The starting design was a 72-residue minibinder that laid two helices against MraZ, a bacterial transcriptional regulator. All structures and binding effects described here were computed rather than measured, and may be mistaken.

Target: MYRGSSFHTIDVKGRIIIPKRFRDVISHRDGHRLMVSRMDRSLVVYALREWEKIESKILSLAEKNDNMRRFRRVFIGGAFECVWDKQDRILVPPTLRGYAGLDKEIVLVGVLDHFEIWSRENWDKENATMEKDMKKEEVRNEIAKLGI

Starting design: SASAEDIITAFLRLRRSYRKFERYLRAANRAPGNPAIREALLFAALLYLAFYEFRLEGLEEELRRRRRRRRQ

Backbone model:
Amino acid sequence: MYRGSSFHTIDVKGRIIIPKRFRDVISHRDGHRLMVSRMDRSLVVYALREWEKIESKILSLAEKNDNMRRFRRVFIGGAFECVWDKQDRILVPPTLRGYAGLDKEIVLVGVLDHFEIWSRENWDKENATMEKDMKKEEVRNEIAKLGI
Amino acid sequence: SASAEDIITAFLRLRRSYRKFERYLRAANRAPGNPAIREALLFAALLYLAFYEFRLEGLEEELRRRRRRRRQ
């Protein structure tokens, strides 16, 4: 499971170091290969086997609709397969960096079954939203039902 | 193993996916007479629902793991 948040940087060429705690999870599942996709003005990173589960769910969407098949193809085709190099870094292409606003300061966030890459600014906004949600009684009740 | 804080963060992230599913679905239902826009909104809604379900599976597995450890 991917756990914890950590602050990192992206270099001018678009390289990000993947921390050992995350590399250990990926290596246990699928060697050194991972998939990176777009979501929520962030990047979502999976081991290849976990990506196949998501791809399967997306492929089942809107089976008879030509526009839905086109959107599905664009989303799947927009995902980026990569491996980390000998310095434990991945290269994020310019289009994905632009989508997520990755420039200098970034945050890698473990969310159990995958991890996310955020710009520092976008992560601070997301945290603020989650803190606001935590003030709602319905959200606190939902968390209590988790039994933690 | 995951701390309570890690689990709460993961829960809040998946909850936001479900809220985005609802928002895009509502927007699709209110879309004007442009079918391409309506279908783009429906695809976004279904995409967020798929990610909600994926994240929920991960959360449920960690909760099961955590319960087993507390019994030991």

The binder's first helix ran along the target's C-terminal region and its acidic residues Asp40, Glu116 and Glu126. The second covered a largely nonpolar surface around the target's Met39, Ile58 and Phe75. Each mutant was compared with the parent sequence, the best design up to that point.

## Position 13

The first mutant had tryptophan in place of Arg13, which formed salt bridges with the target's Asp40, Glu116 and Glu126. The mutation badly hurt predicted binding. Tryptophan kept the neighboring nonpolar contacts and added the target's Trp123, but probably left the acidic cluster without a countercharge.

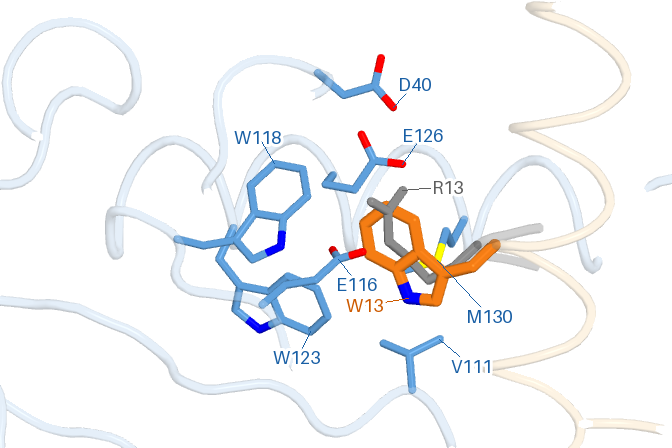
Tryptophan (orange) in place of Arg13 (gray), with target residues (blue) including Asp40, Glu116 and Glu126. These views use one predicted model apiece and draw its polar contacts as dashes; a bond that most other predictions lack is treated as absent in the text.

## Position 47

Phenylalanine was put in place of Leu47, which touched the target's Met39, Ile58 and Phe75. The predicted effect was unfavorable. The ring left Ile58 for the target's Phe71 and Val74, suggesting that it fitted the original site less well than branched leucine.

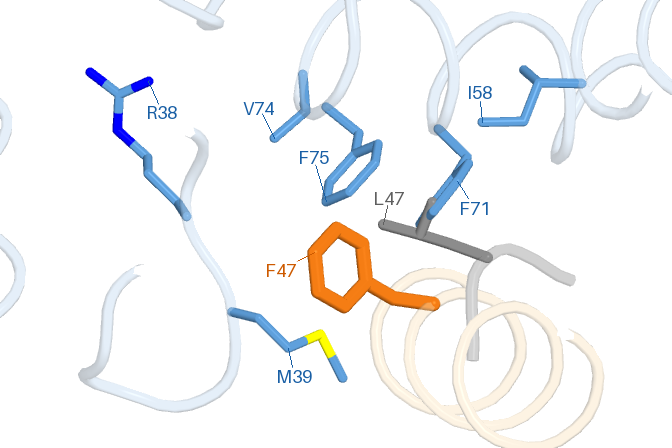
Phenylalanine in place of Leu47, with target Met39, Ile58, Phe71, Val74 and Phe75.

## Positions 46 and 55

This mutant carried valine in place of Leu46, which touched the target's Leu61, and leucine in place of Arg55, which bonded to the target's His114 and Glu116. It was modelled as a weaker binder than the parent. Valine added the target's Ile58 and Met68, while leucine met only its Val111. The lost hydrogen bond and salt bridge were a plausible cause, though neither mutation was tested alone.

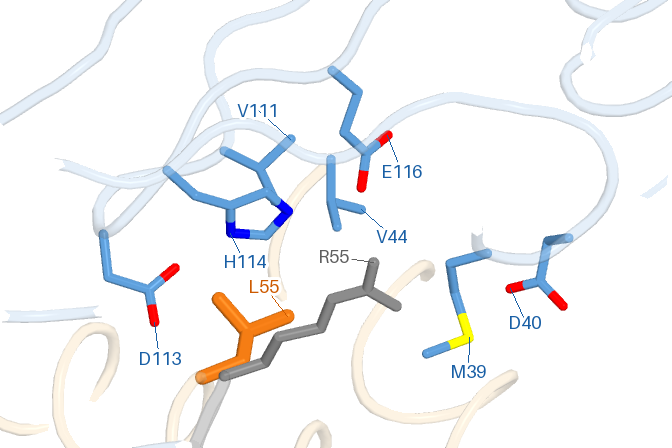
Leucine in place of Arg55, with target Val111, His114 and Glu116.

## Position 11

Tryptophan went in place of Phe11, which rested against the target's Glu142, Ile143 and Leu146. Predicted engagement with the target faded. The larger ring kept these partners and added Val139, but contacts elsewhere lapsed, so its bulk may have disturbed the fit.

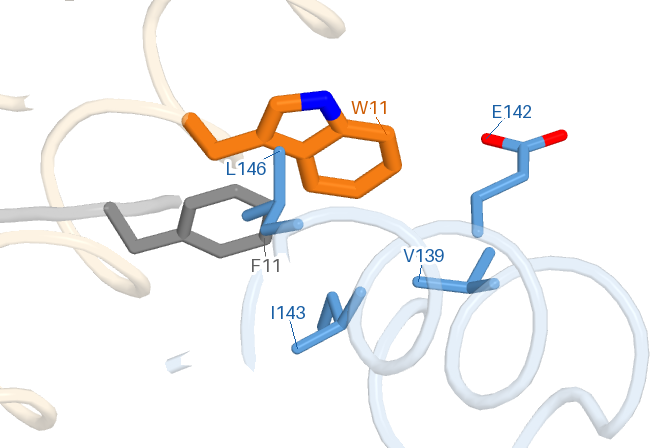
Tryptophan in place of Phe11, with target Val139, Glu142, Ile143 and Leu146.

## Positions 51 and 54

Lysine in place of Phe51 was combined with aspartate in place of Phe54. Both rings had touched the target's Tyr46 and Ile54, and Phe51 also reached its Met39 and Phe75. With the pair installed, predicted binding fell sharply, and the binder could not be placed reliably. Charges were presumably ill suited to this nonpolar patch, although their separate costs remained unknown.

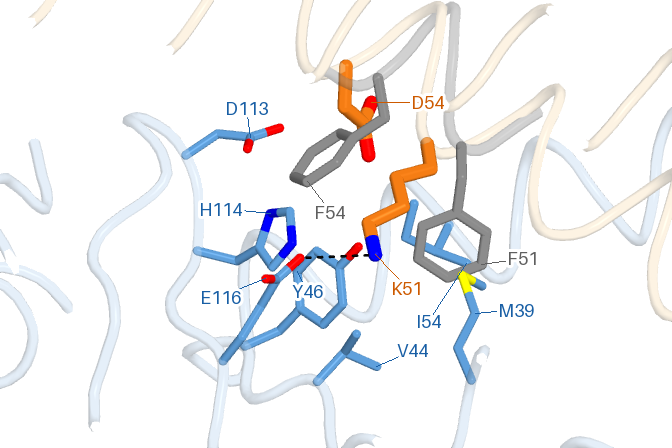
Lysine in place of Phe51 and aspartate in place of Phe54, with target Met39, Tyr46 and Ile54.

## Positions 12 and 42

Next came tyrosine in place of Leu12, which touched the target's Met130 and Met134, and methionine in place of Leu42, which touched its Met68. Together they hardly changed predicted binding, and the parent was kept. Methionine retained Met68. Tyrosine hydrogen-bonded to the target's Asp133 and Met130 backbone but left Met134, perhaps an even trade.

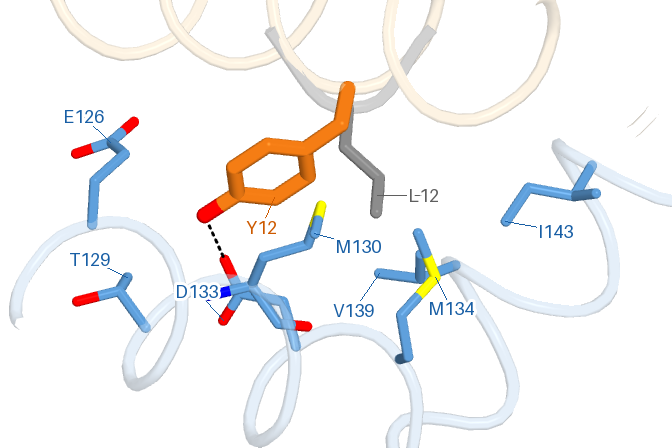
Tyrosine in place of Leu12, with target Met130, Asp133 and Met134.

## Positions 43 and 47

Tyrosine was put in place of both Phe43, which touched the target's Met68, Phe71, Arg72 and Phe75, and Leu47, which lay against its Met39, Ile58 and Phe75. The predicted effect was strongly unfavorable. Tyr43 moved to the target's Arg70, and Tyr47 to its Phe71 and Val74. Extra bulk and polar hydroxyls may jointly have pushed the helix from its seat.

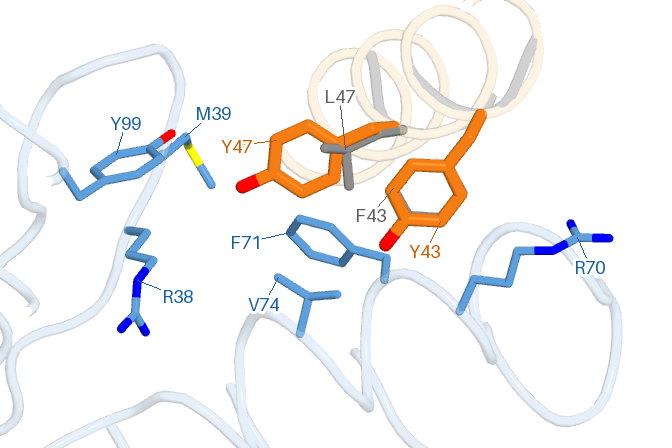
Tyrosines in place of Phe43 and Leu47, with target Arg70, Phe71 and Val74 and the parent overlaid on the mutant's pose.

## Positions 12 and 39

This mutant had phenylalanine in place of Leu12, beside the target's Met130 and Met134, and alanine in place of Glu39, which hydrogen-bonded to the target's Asn65 and Asn67. It was predicted to bind more strongly and became the parent sequence. Phenylalanine added the target's Asp133, Val139 and Ile143, while alanine still touched Asn67 without the hydrogen bonds. Fuller nonpolar packing may have helped, but either mutation could have been responsible.

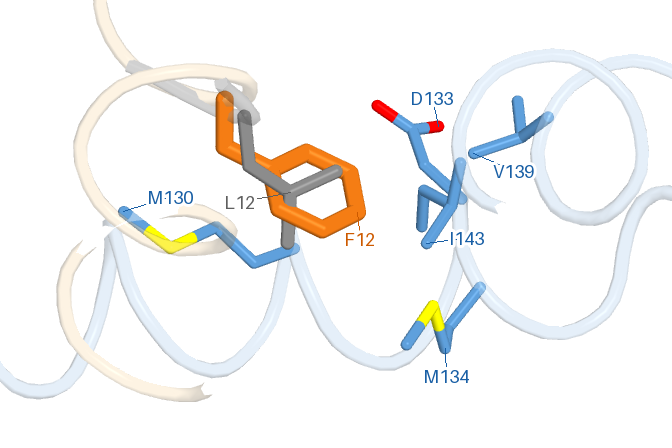
Phenylalanine in place of Leu12, with target Met130, Asp133, Met134, Val139 and Ile143.

## Position 12

Methionine was then put in place of Phe12, which spanned the target's Met130, Asp133, Met134, Val139 and Ile143. Predicted engagement remained steady, and phenylalanine stayed. Methionine held Met130, Met134 and Val139, suggesting that a flexible nonpolar chain could serve as well as a ring.

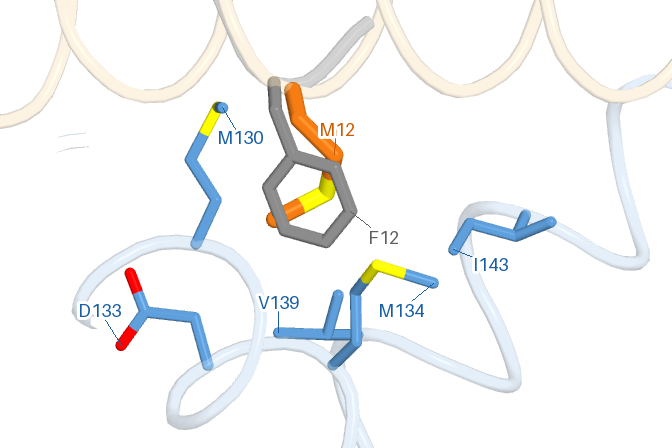
Methionine in place of Phe12, with target Met130, Met134 and Val139.

## Positions 10 and 46

Glycine in place of Ala10, which touched the target's Leu112, accompanied glutamate in place of Leu46, which in this parent touched the target's Leu61 and Met68. With both present, predicted binding fell. Glycine only grazed the target, and glutamate lost Met68. Glycine's tendency to loosen helices, a charge beside nonpolar residues, or both could have been the cause.

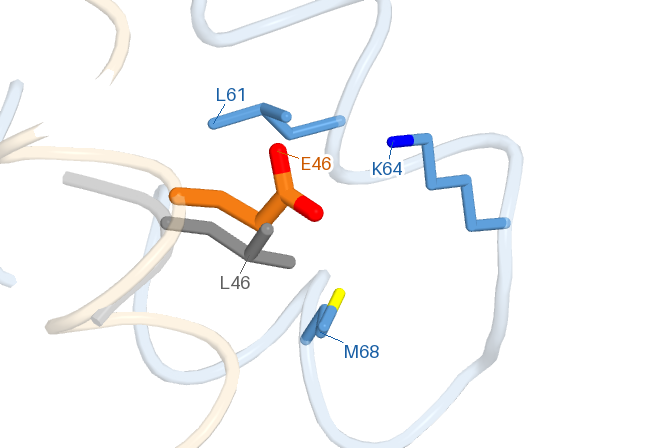
Glutamate in place of Leu46, with target Leu61, Lys64 and Met68.

## Positions 1 and 35

The next mutant had tryptophan in place of Ser1 and histidine in place of Pro35, which had brushed the target's Arg3 and Asn67, respectively. These made little difference to predicted binding and were not kept. Trp1 formed a backbone hydrogen bond to Arg3, and His35 found no lasting partner. Both positions were probably too peripheral to matter much.

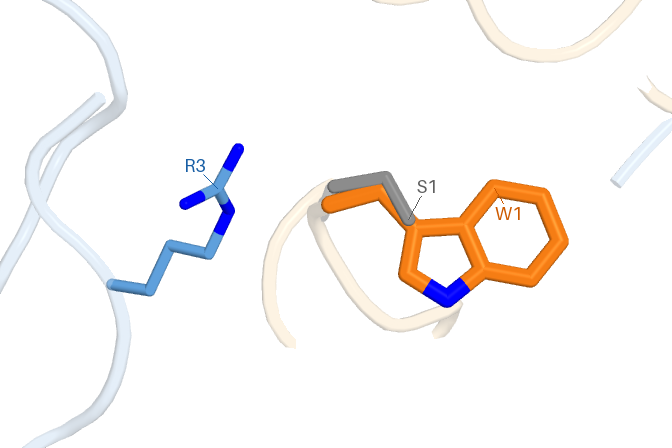
Tryptophan in place of Ser1, with target Arg3.

## Position 10

Methionine went in place of Ala10, next to the target's Leu112. The predicted effect was about neutral, and alanine stayed. The longer side chain only skimmed the target's Val111 and Leu112, and the binder shifted, apparently accommodating the bulk without profiting from it.

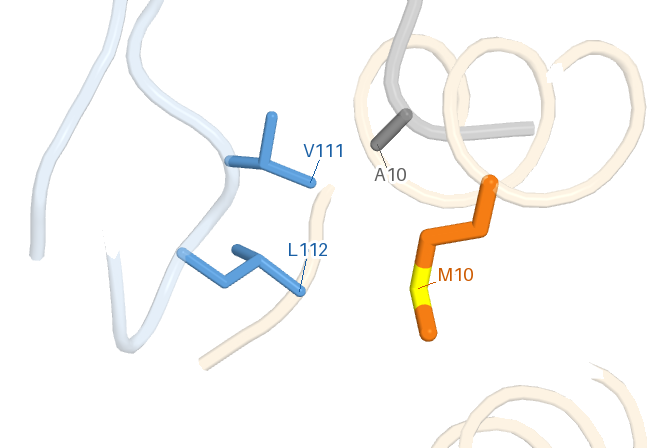
Methionine in place of Ala10, with target Val111 and Leu112.

## Positions 39 and 65

Valine in place of Ala39, which touched the target's Asn67, was paired with tryptophan in place of Arg65, which grazed the target's Met1. The mutant was predicted to bind much like the parent, which was retained. Valine added the target's Met68 and Phe71, while tryptophan made no stable contact. The contacts did not explain why the added packing brought no net gain.

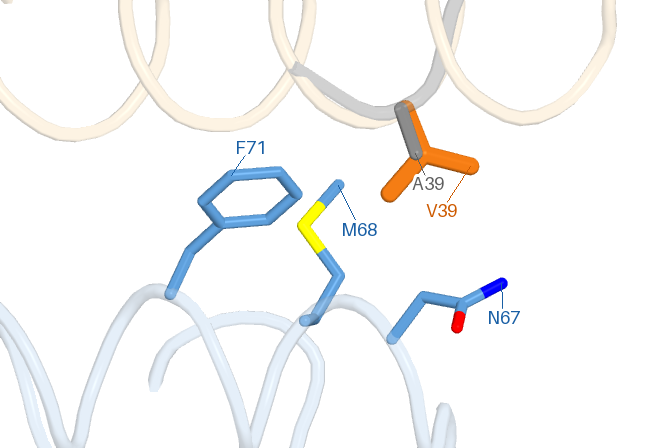
Valine in place of Ala39, with target Asn67, Met68 and Phe71.

## Position 4

Arginine was put in place of Ala4, which lay just within reach of the target's last residue, Ile148. Predicted engagement intensified, and this mutant became the parent sequence. Arginine leaned against Ile148 and hydrogen-bonded to its backbone. Its length and positive tip probably suited it to holding the end of the target chain.

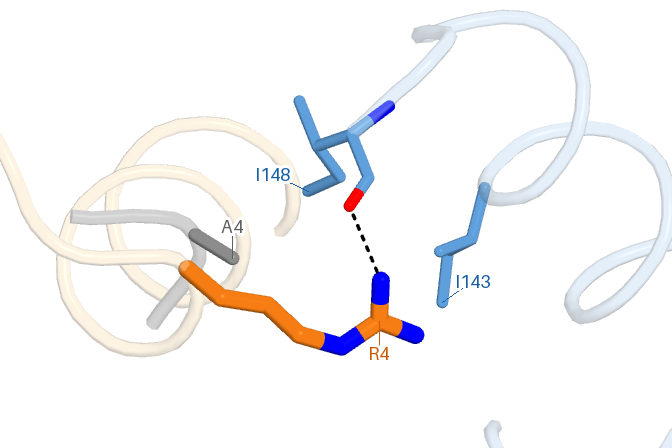
Arginine in place of Ala4, with target Ile143 and Ile148.

## Position 9

This mutant had glutamate in place of Thr9, which touched the target's Trp123. With glutamate there, predicted binding fell steeply. It kept Trp123 and added the target's Met130, but the binder's Arg13 lost its salt bridge to the target's Asp40, which paired with the binder's Arg16 instead. A negative charge amid nonpolar residues, near an already acidic cluster, was probably costly.

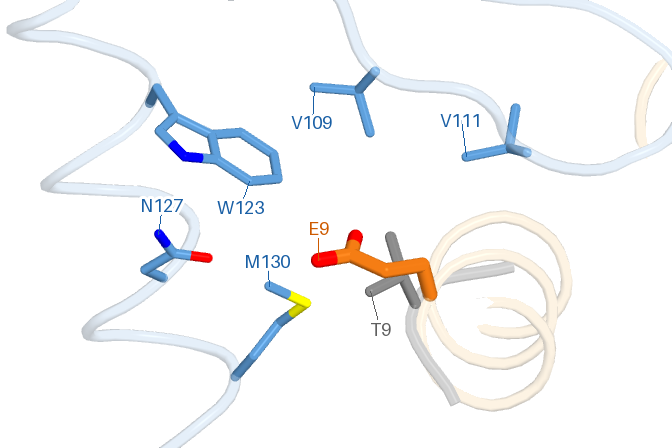
Glutamate in place of Thr9, with target Val109, Val111, Trp123 and Met130.

## Position 44

Asparagine was put in place of Ala44, which had no persistent contact with the target. The mutation severely hurt predicted binding. Asparagine found no target partner either, yet the binder shifted. Direct contacts could not explain the loss; a larger polar residue less suited to helices may have disturbed the binder's own structure.

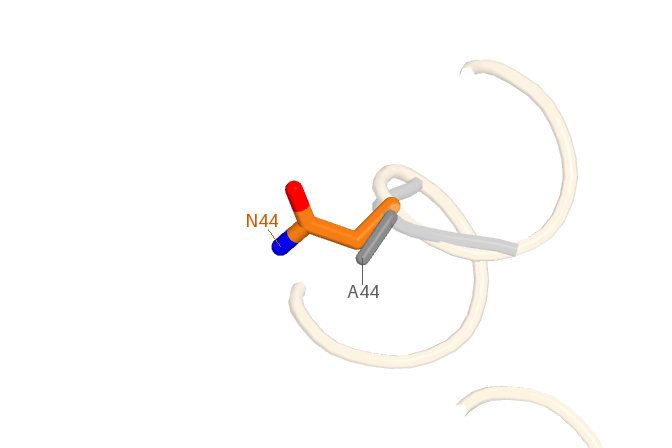
Asparagine in place of Ala44, with the parent overlaid on the mutant's pose and no target residue near enough to draw.

## What the predictions favored

The best design carried arginine in place of Ala4, phenylalanine in place of Leu12 and alanine in place of Glu39. It was predicted to bind better than the starting design, with a confidently modelled interface.

Final design: SASREDIITAFFRLRRSYRKFERYLRAANRAPGNPAIRAALLFAALLYLAFYEFRLEGLEEELRRRRRRRRQ

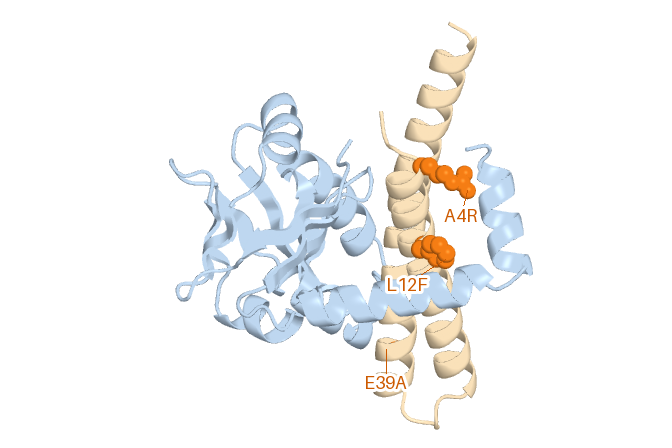
The final complex, with the target pale blue, the binder pale orange and side chains that differ from the start as orange spheres.

On the binder's first helix, the predictions favored Arg13 against the target's acidic cluster and Arg4 at its C-terminus. Between them, they favored Phe11 and either phenylalanine or methionine at position 12, facing the target's C-terminal helices.

On the second helix, they favored the nonpolar face of Phe43, Leu46, Leu47, Phe51 and Phe54, with Arg55 paired to the target's Glu116. Of these, only Leu47 was tested alone. Binder position 39 tolerated a small nonpolar residue, while changes at 1, 35 and 65 offered no evident gain.

The changes to avoid, by these predictions, were loss of the charge at binder position 13, larger rings at 11 or 47, glutamate at 9, asparagine at 44, and probably charges within the nonpolar face.